# Design review: a minibinder against a CYTH domain-containing protein

Target sequence: MQNEFEAKCIVRDIADARQRLERIGARCVQPERLLRRAVFDFPDGALDRRGAWVRVRDEGSRITMSYKQAPAGATIADCFETELTINSYDYGVAFCEDLGMARKSYQETKRESWEANSVYFDIDTWPGIPSFIEVEATDEATVRRYVSELGFAWADVHFGGVGVLYKRAYGIPEQEVNRIPEITFANPPTARK

Starting binder sequence: MTEDEFQDLVIAALELLREARKTPDPRNRRIAREAVAVQFRRMITGDDDVPLPSGASLRGIRSREELKDWLRRLGAEARAARR

In silico complex, binder last:
């Protein structure tokens, strides 16, 4: 596991994002695809109390099972993620259920992946919020430089998980995003569930 | 928990679930599956005091081999209790 710095830059639309990335010489390395995931915890919230969850995600090109931890008030040094590639989304779900976990959230997103100079840029679209470019690098200075080259002011970018964007859009507390039973394009968080 | 530790935990849980399914008595099979689930929960959360349905604690079980030994003893105790 390694610490990575990341910033979320809200764009007008996908075309805006692609134009910004092309202008800086980045290249698309994986076209837009649907990602879907189930978020798991024990029914009594044992992982949630530690700021953690298990995720089974279909990424199109691979299926993963991840353990993630990012407790409230944690520094970036307290954040932890580890993952496995698995052969089947359904078997990953069944494994979690056999071990006494229950799905607490199902989430759909779209992702288009770009790269320049070993820096990674994902155009992410989550239901009900504007698309954004996520800039990831191994140091903050690199992230700041590319944020600026993409045409964003540092004061306007966002950090942390996607919950920060749902909080800005709808007032949903950041930690609640993984507790919403369904986040899909047919049923975004602003829609009644 | 490191990537290697998570992978080892998932593999161990899969192997032990497979072993539990081989238990012929339906009640003991359910108890064995629940014991694997409790041990997985204990290791992923760090909470050492998660009771079994029978009230027994899994405190001190730290490896796949120790869990296998525990499951063997549970089966033997259940067989002896039926006599």
């Amino acid at each position: 596991m390694q610490n990575e710095f990341e910033a979320k830059c809200i764009v007008r639309d996908i075309a805006d994002a692609r134009q910004r990335l092309e202008r800086i010489g980045a290249r698309c390395v994986q076209p837009e695809r649907l990602l879907r995931r189930a978020v798991f915890d024990f029914p009594d919230g044992a992982l949630d109390r530690r700021g953690a969850w298990v995720r089974v995600r279909d990424e199109g090109s691979r299926i993963t099972m991840s353990y993630k931890q990012a407790p409230a008030g944690a520094t970036i040094a307290d954040c932890f993620e580890t993952e496995l590639t698995i052969n089947s989304y359904d078997y990953g779900v069944a494994f979690c259920e056999d071990l006494g976990m229950a799905r607490k959230s199902y989430q759909e997103t779209k992702r288009e992946s770009w790269e320049a100079n070993s820096v990674y840029f994902d155009i992410d679209t989550w239901p009900g919020i504007p698309s954004f470019i996520e800039v990831e690098a191994t140091d903050e200075a690199t992230v700041r430089r590319y944020v600026s080259e993409l045409g964003f002011a540092w004061a306007d970018v966002h950090f942390g998980g996607v919950g920060v964007l749902y909080k800005r859009a709808y007032g949903i507390p950041e930690q609640e995003v993984n507790r919403i039973p369904e986040i899909t394009f047919a049923n975004p968080p602003t829609a009644r569930k | 928990m490191t990537e290697d530790e998570f992978q080892d935990l998932v593999i161990a849980a899969l192997e032990l679930l497979r072993e539990a399914r081989k238990t012929p008595d339906p009640r003991n099979r359910r108890i064995a599956r629940e014991a694997v689930a409790v041990q997985f929960r204990r290791m992923i959360t760090g909470d050492d005091d998660v009771p079994l349905p029978s009230g027994a604690s899994l405190r001190g079980i730290r490896s796949r081999e120790e869990l296998k030994d525990w499951l063997r003893r549970l089966g033997a105790e259940a067989r002896a209790a039926r006599r």

The target is a CYTH domain-containing protein from a Candidatus Uhrbacteria bacterium, or possibly one domain of it. Its site is largely hydrophobic, with acidic residues alongside. The first helix of the 83-residue binder lies across target strand residues Met65, Tyr67, Thr82 and Leu84 and reaches a target helix bearing Phe95, Asp98 and Leu99. The binder's second helix shares that target helix and extends to target Phe42, Asp44, Leu47 and Arg50.

All structures and effects on binding are computed rather than measured, and reflect how a structure prediction model rates the interface. Each variant is compared with its parent, the best design up to that point.

## 1. Binder Phe6

Leucine in place of Phe6 is predicted to weaken binding. The phenylalanine ring rests against target Met65, Ser66, Tyr67, Thr82 and Leu84, whereas leucine reaches only Tyr67. Leucine is hydrophobic too, but probably too small to span these strands. Phe6 stays.

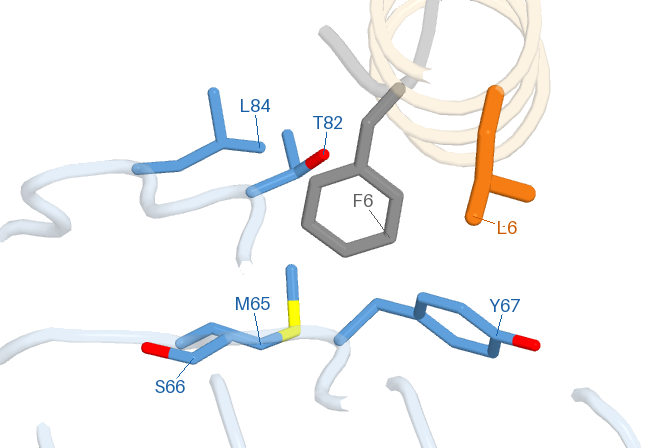
Leucine (orange) in place of binder Phe6 (gray), with target Met65, Ser66, Tyr67, Thr82 and Leu84 in blue. Only one of the repeated predictions is pictured each time, with dashes for its possible hydrogen bonds; the discussion ignores those that don't recur across predictions.

## 2. Binder Phe6, Leu17 and Phe40

With serine in place of Phe6, isoleucine in place of Leu17 and histidine in place of Phe40, predicted affinity falls sharply. The binder cannot be placed reliably, so its new contacts are unknown. Making both phenylalanine positions polar plausibly removes hydrophobic cover from the target's strands and its Phe95 region, though no edit can be blamed alone.

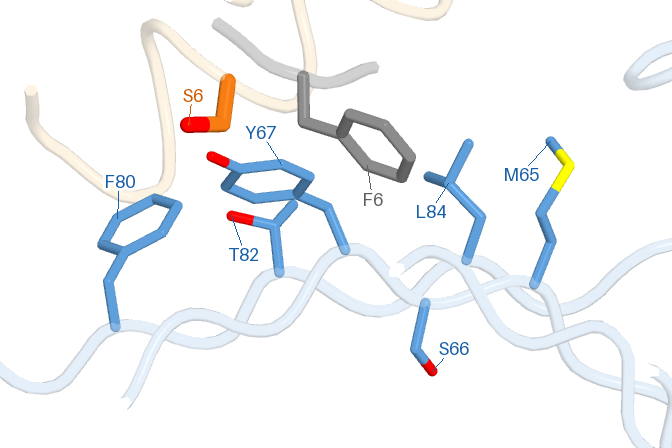
Serine in place of binder Phe6, with target Met65, Tyr67, Thr82 and Leu84.

## 3. Binder Ile44

The variant with leucine in place of Ile44 outperforms the parent in silico. Both isomers sit against target Phe42, Leu47 and Tyr67, so the contacts do not explain the gain. Leucine branches farther from the backbone, which may suit the binder's helix or this hydrophobic patch better. The edit is carried forward.

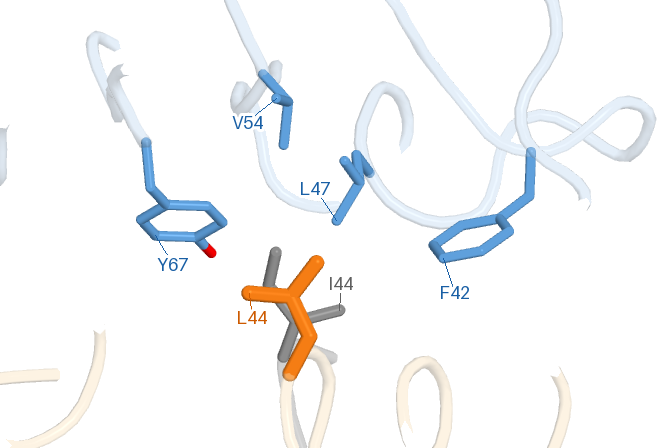
Leucine in place of binder Ile44, with target Phe42, Leu47, Val54 and Tyr67.

## 4. Binder Leu14

Aspartate in place of Leu14 is predicted to strengthen binding. In the parent, leucine lies against target Tyr91 and Phe95. Aspartate keeps both neighbours and adds a hydrogen bond to Tyr91, while binder Val10 picks up target Met65. A tyrosine hydroxyl is a good partner for a carboxylate, which may be why a charged residue suits this aromatic spot. This variant becomes the parent.

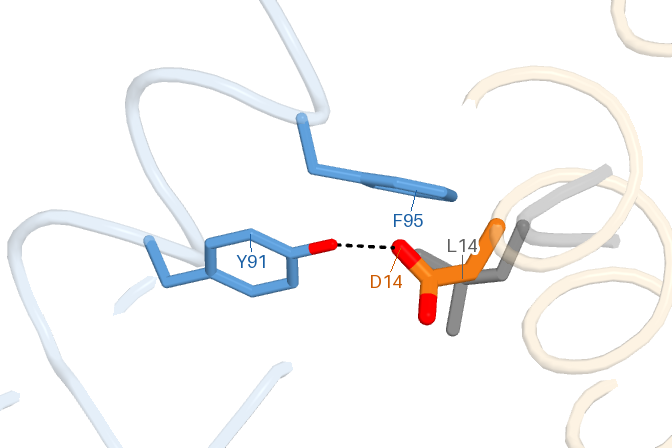
Aspartate in place of binder Leu14, with target Tyr91 and Phe95.

## 5. Binder Leu17

With tryptophan in place of Leu17, predicted affinity decreases. Leucine touches target Phe95, Asp98 and Leu99, and tryptophan gives up Phe95. Binder Ala13 also loses target Leu99, and the salt bridge from binder Arg21 to target Asp98 breaks. The bulky indole seems to disturb the fit of its neighbours.

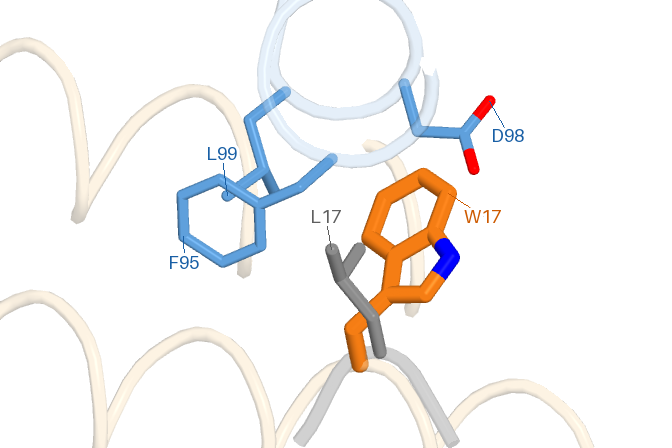
Tryptophan in place of binder Leu17, with target Phe95, Asp98 and Leu99.

## 6. Binder Leu17

Methionine in place of Leu17 leaves predicted affinity about the same. Like tryptophan, it keeps target Asp98 and Leu99 but loses Phe95, so that loss alone is unlikely to explain the tryptophan result. The slimmer, flexible chain spares the binder's Arg21 salt bridge, and binder Arg33 forms another with Asp98. The parent retains leucine.

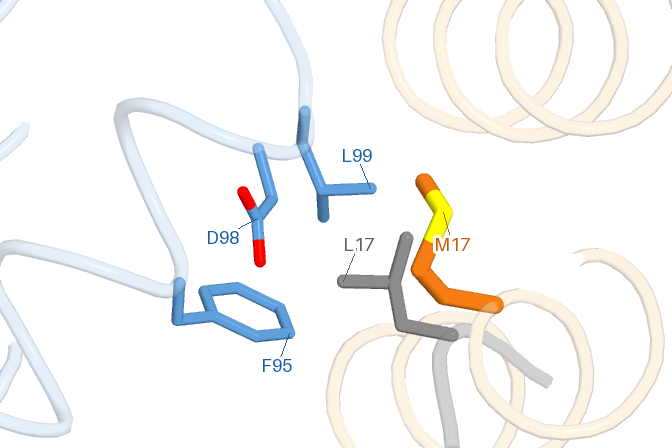
Methionine in place of binder Leu17, with target Phe95, Asp98 and Leu99.

## 7. Binder Glu3, Gln7 and Phe40

A variant with arginine in place of Glu3, aspartate in place of Gln7 and tyrosine in place of Phe40 is predicted to bind much more weakly. Arg3 and Asp7 settle against target Thr82 and Leu84 respectively, which their predecessors only graze. Tyr40 keeps target Leu99 and Met101 but trades Phe95 for Phe42. A hydroxyl in that hydrophobic cluster could be costly, as could a carboxylate beside Leu84; the variant does not separate them.

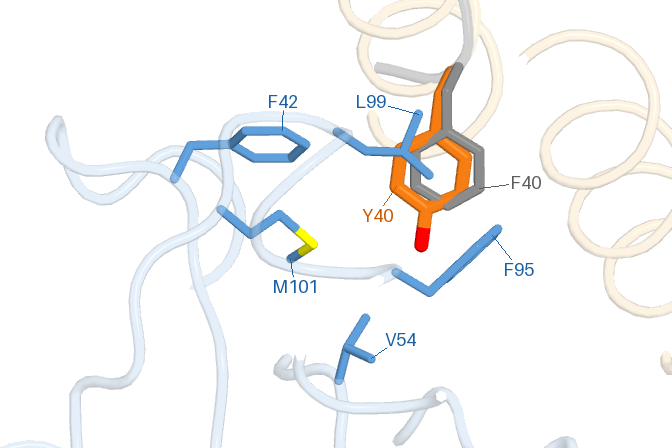
Tyrosine in place of binder Phe40, with target Phe42, Phe95, Leu99 and Met101.

## 8. Binder Arg21, Val36 and Arg41

Threonine in place of Arg21, tyrosine in place of Val36 and isoleucine in place of Arg41 together are predicted to weaken binding greatly. No dependable model of the complex emerges. The edits remove the arginines that pair with target Asp98 and Asp44, and put a large ring where valine just brushes target Leu99. Lost charge pairing and crowding are both possible causes.

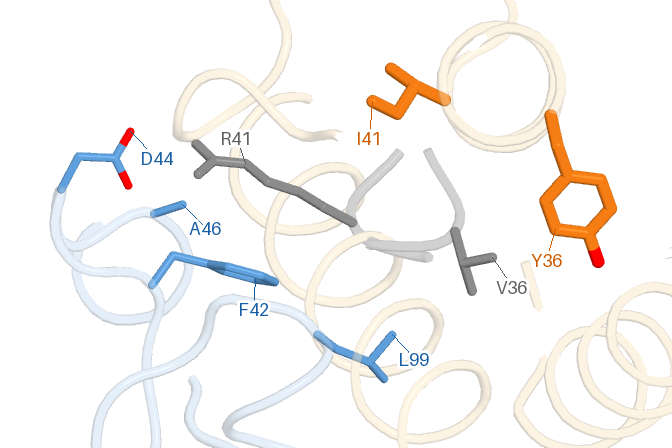
Isoleucine in place of binder Arg41 and tyrosine in place of Val36, overlaid on the parent's pose, with target Phe42, Asp44, Ala46 and Leu99.

## 9. Binder Asp14, Leu44 and Arg59

With leucine in place of Asp14, isoleucine in place of Leu44 and alanine in place of Arg59, the variant underperforms by a wide margin in silico. Position 14 keeps target Phe95 but loses Tyr91, hydrogen bond included. Position 44 keeps its neighbours, and loop position 59 makes no lasting contact in either form. Undoing both earlier gains probably accounts for the drop, although Ala59 may contribute.

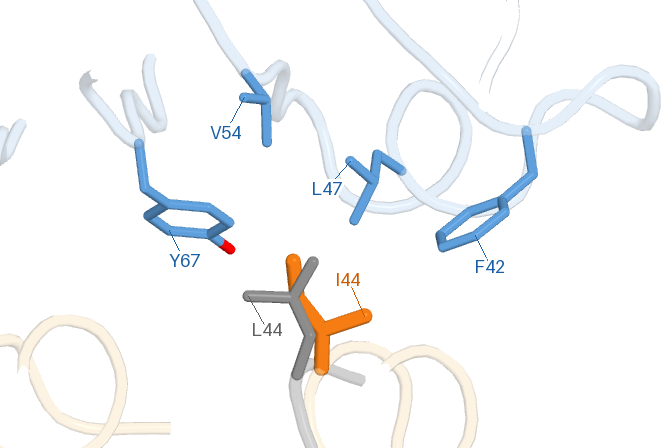
Isoleucine in place of binder Leu44, with target Phe42, Leu47, Val54 and Tyr67.

## 10. Binder Leu17, Ala37 and Arg41

Given arginine in place of both Leu17 and Ala37, and isoleucine in place of Arg41, predicted affinity falls steeply. The binder's position becomes uncertain. In the parent, Leu17 and Ala37 both meet target Leu99, a hydrophobic surface likely to accommodate long, charged side chains poorly. Removing the partner of target Asp44 may add to the cost.

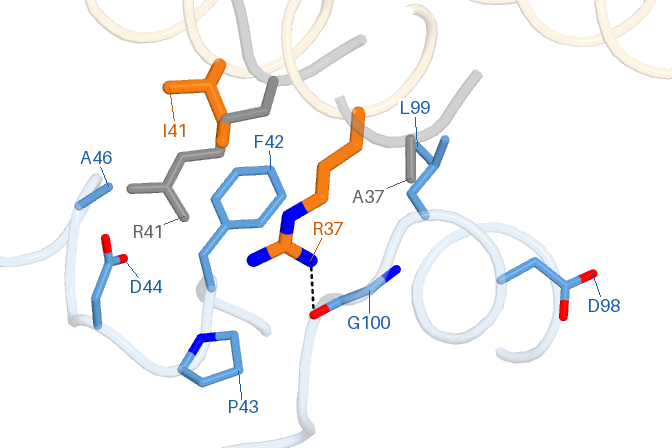
Arginine in place of binder Ala37 and isoleucine in place of Arg41, with target Phe42, Asp44, Asp98 and Leu99.

## 11. Binder Ala13

Leucine in place of Ala13 is predicted to weaken binding severely. Either residue touches target Phe95 and Leu99, so the extra bulk finds no new partner, while binder Phe40 shifts its contact from target Phe95 to Phe42. The likely reading is that the helices approach too closely here to admit leucine comfortably.

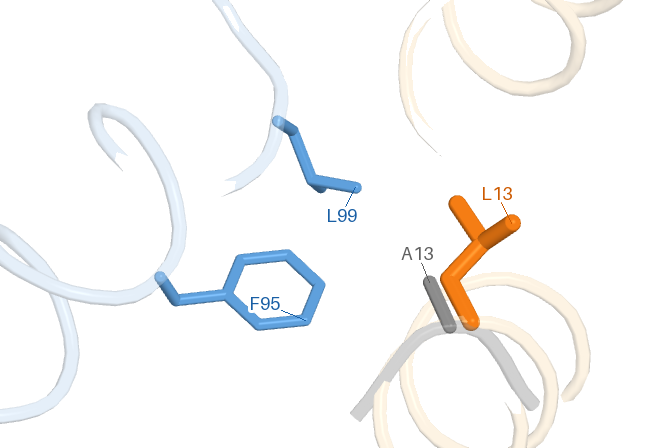
Leucine in place of binder Ala13, with target Phe95 and Leu99.

## 12. Binder Glu3, Arg18 and Pro51

With arginine in place of Glu3 and glutamine in place of both Arg18 and Pro51, the variant roughly matches the parent in silico. Where glutamate only skims the target, Arg3 hydrogen-bonds to the backbone of target Glu83 and leans on Leu84. Position 18 still grazes target Tyr91, and position 51 remains unengaged. The added contacts bring no evident net benefit, and the edits are not kept.

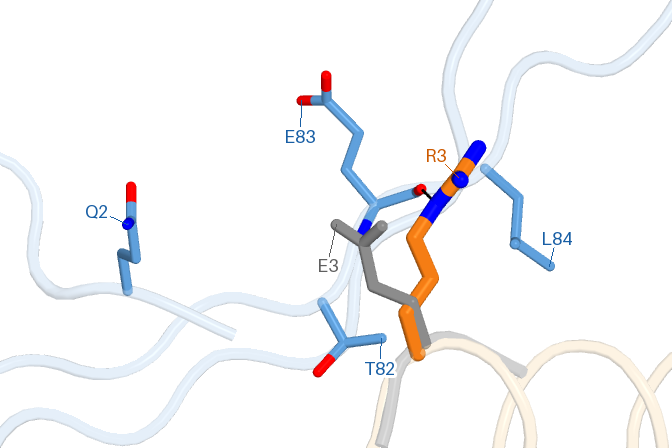
Arginine in place of binder Glu3, with target Gln2, Thr82, Glu83 and Leu84.

## 13. Binder Glu3, Leu9 and Arg64

With lysine in place of Glu3 and phenylalanine in place of both Leu9 and Arg64, predicted affinity rises. Lys3 turns a glancing contact with target Thr82 into packing and a backbone hydrogen bond, and binder Met1 comes to rest on target Tyr67. Positions 9 and 64 have no persistent target contact before or after, but could act through the binder's own fold. No single edit can be credited, and all three are carried forward.

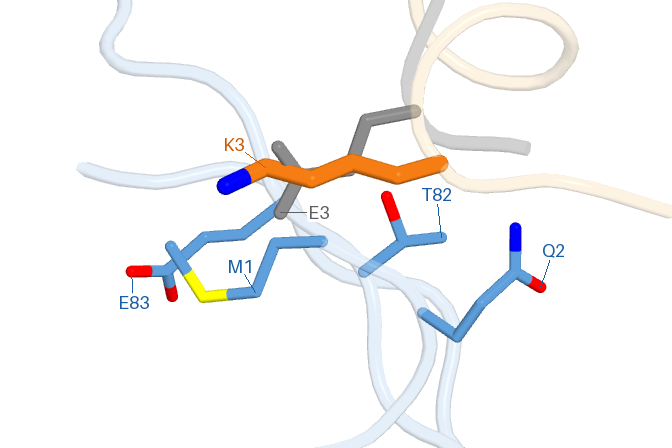
Lysine in place of binder Glu3, with target Met1, Gln2, Thr82 and Glu83.

## 14. Binder Phe6

The variant with histidine in place of Phe6 is predicted to bind far more weakly. Histidine keeps target Ser66, Thr82 and Leu84 and hydrogen-bonds to Thr82, but loses Met65 and Tyr67. Binder Lys3 also lets go of Thr82, and binder Asp14 of target Phe95. As with leucine here, the result suggests a need for a broad hydrophobic ring, which a new hydrogen bond does not replace.

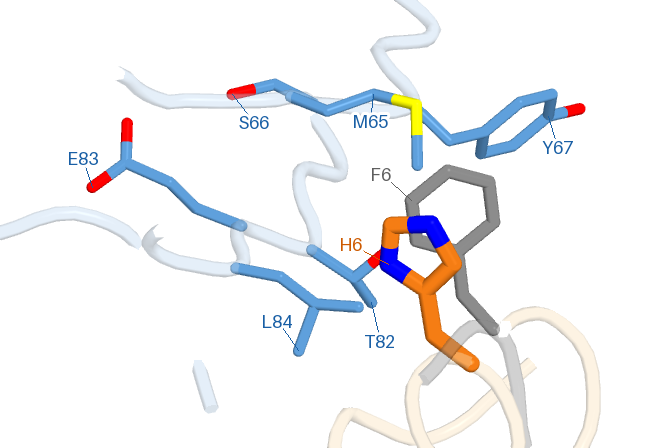
Histidine in place of binder Phe6, with target Met65, Ser66, Tyr67, Thr82 and Leu84.

## 15. Binder Lys3, Asn28 and Val38

Arginine in place of Lys3, leucine in place of Asn28 and alanine in place of Val38 leave predicted affinity essentially unchanged. Arginine preserves lysine's packing and backbone hydrogen bond with target Thr82 and also reaches target Gln2. Positions 28 and 38 do not consistently engage the target in either form. Either basic residue appears acceptable at position 3, and the parent stands.

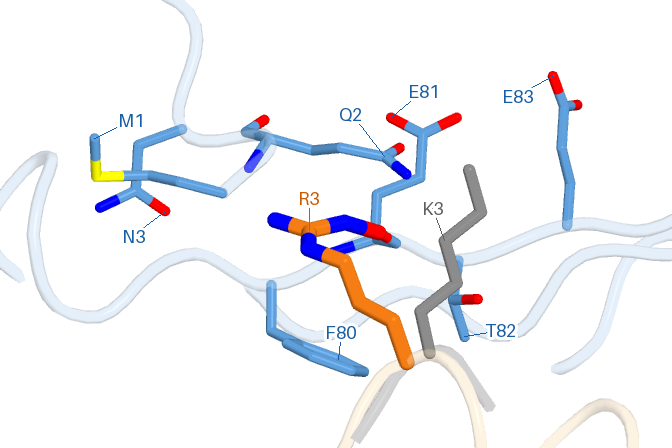
Arginine in place of binder Lys3, with target Gln2, Thr82 and Glu83.

## 16. Binder Leu44

With glutamine in place of Leu44, predicted affinity decreases sharply. Leucine covers target Phe42 and Leu47 in the parent, while the variant has no trustworthy bound arrangement. Glutamine is of similar size, so its polar amide is the probable liability on this hydrophobic patch.

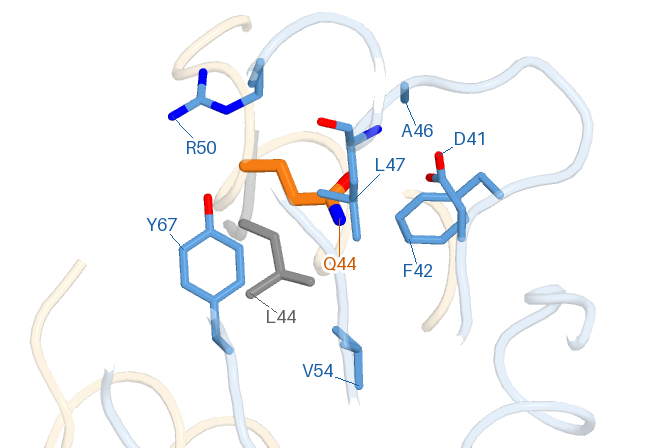
Glutamine in place of binder Leu44, overlaid on the parent's pose, with target Phe42, Leu47, Val54 and Tyr67.

## 17. Binder Leu17, Arg33 and Thr45

A variant with phenylalanine in place of Leu17, glutamate in place of Arg33 and methionine in place of Thr45 greatly underperforms in silico. Phe17 keeps target Asp98 and Leu99 but loses Phe95. Glu33 gives up arginine's faint contact with Asp98 and may be repelled by it. Met45 spreads over target Phe42, Ala46, Leu47 and Arg50, but lacks threonine's backbone hydrogen bond to Arg50. Any of these edits could be responsible.

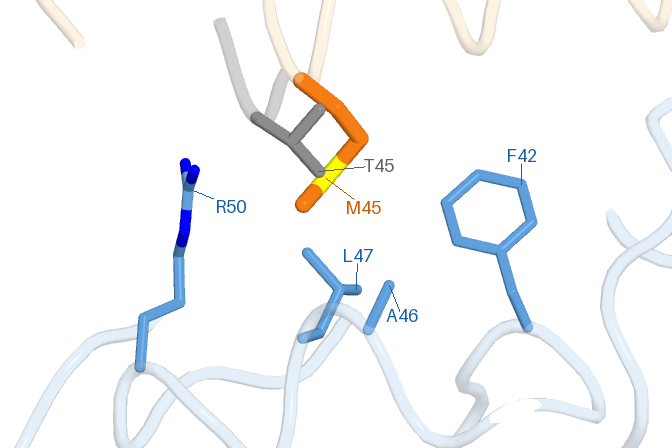
Methionine in place of binder Thr45, with target Phe42, Ala46, Leu47 and Arg50.

## The best design

Variant 13 is the best overall and is predicted to bind far more tightly than the starting design. It carries lysine in place of Glu3, phenylalanine in place of Leu9 and Arg64, aspartate in place of Leu14 and leucine in place of Ile44.

Final binder sequence: MTKDEFQDFVIAADELLREARKTPDPRNRRIAREAVAVQFRRMLTGDDDVPLPSGASLRGIRSFEELKDWLRRLGAEARAARR

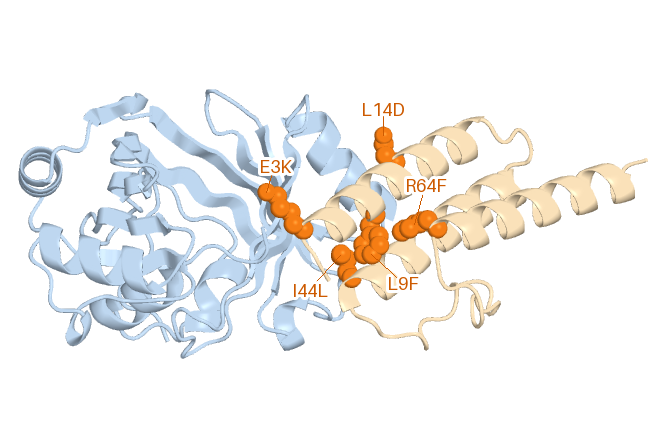
The whole final complex, with the target in pale blue, the binder in pale orange and side chains that differ from the start as orange spheres.

## What this target wants

The predictions favor closely fitted hydrophobic side chains. Single edits give the clearest guidance: phenylalanine at binder position 6 across the target's strands, leucine at 44 against target Phe42 and Leu47, a small residue at 13 against target Phe95, and leucine or methionine at 17 beside target Leu99. Binder Ala37 and Phe40 also meet Leu99, but are tested only in combinations.

Around this core, the predictions favor matched polar partners, most clearly binder Asp14 with target Tyr91. Combined edits give weaker support for keeping the salt bridges from binder Arg21 and Arg41 to target Asp98 and Asp44, and the backbone hydrogen bond from binder Thr45 to target Arg50. Lysine or arginine fits at binder position 3, beside target Thr82.

The changes to avoid, on these predictions, are smaller or more polar residues at binder position 6, a polar residue at 44, added bulk at 13 and a large aromatic ring at 17.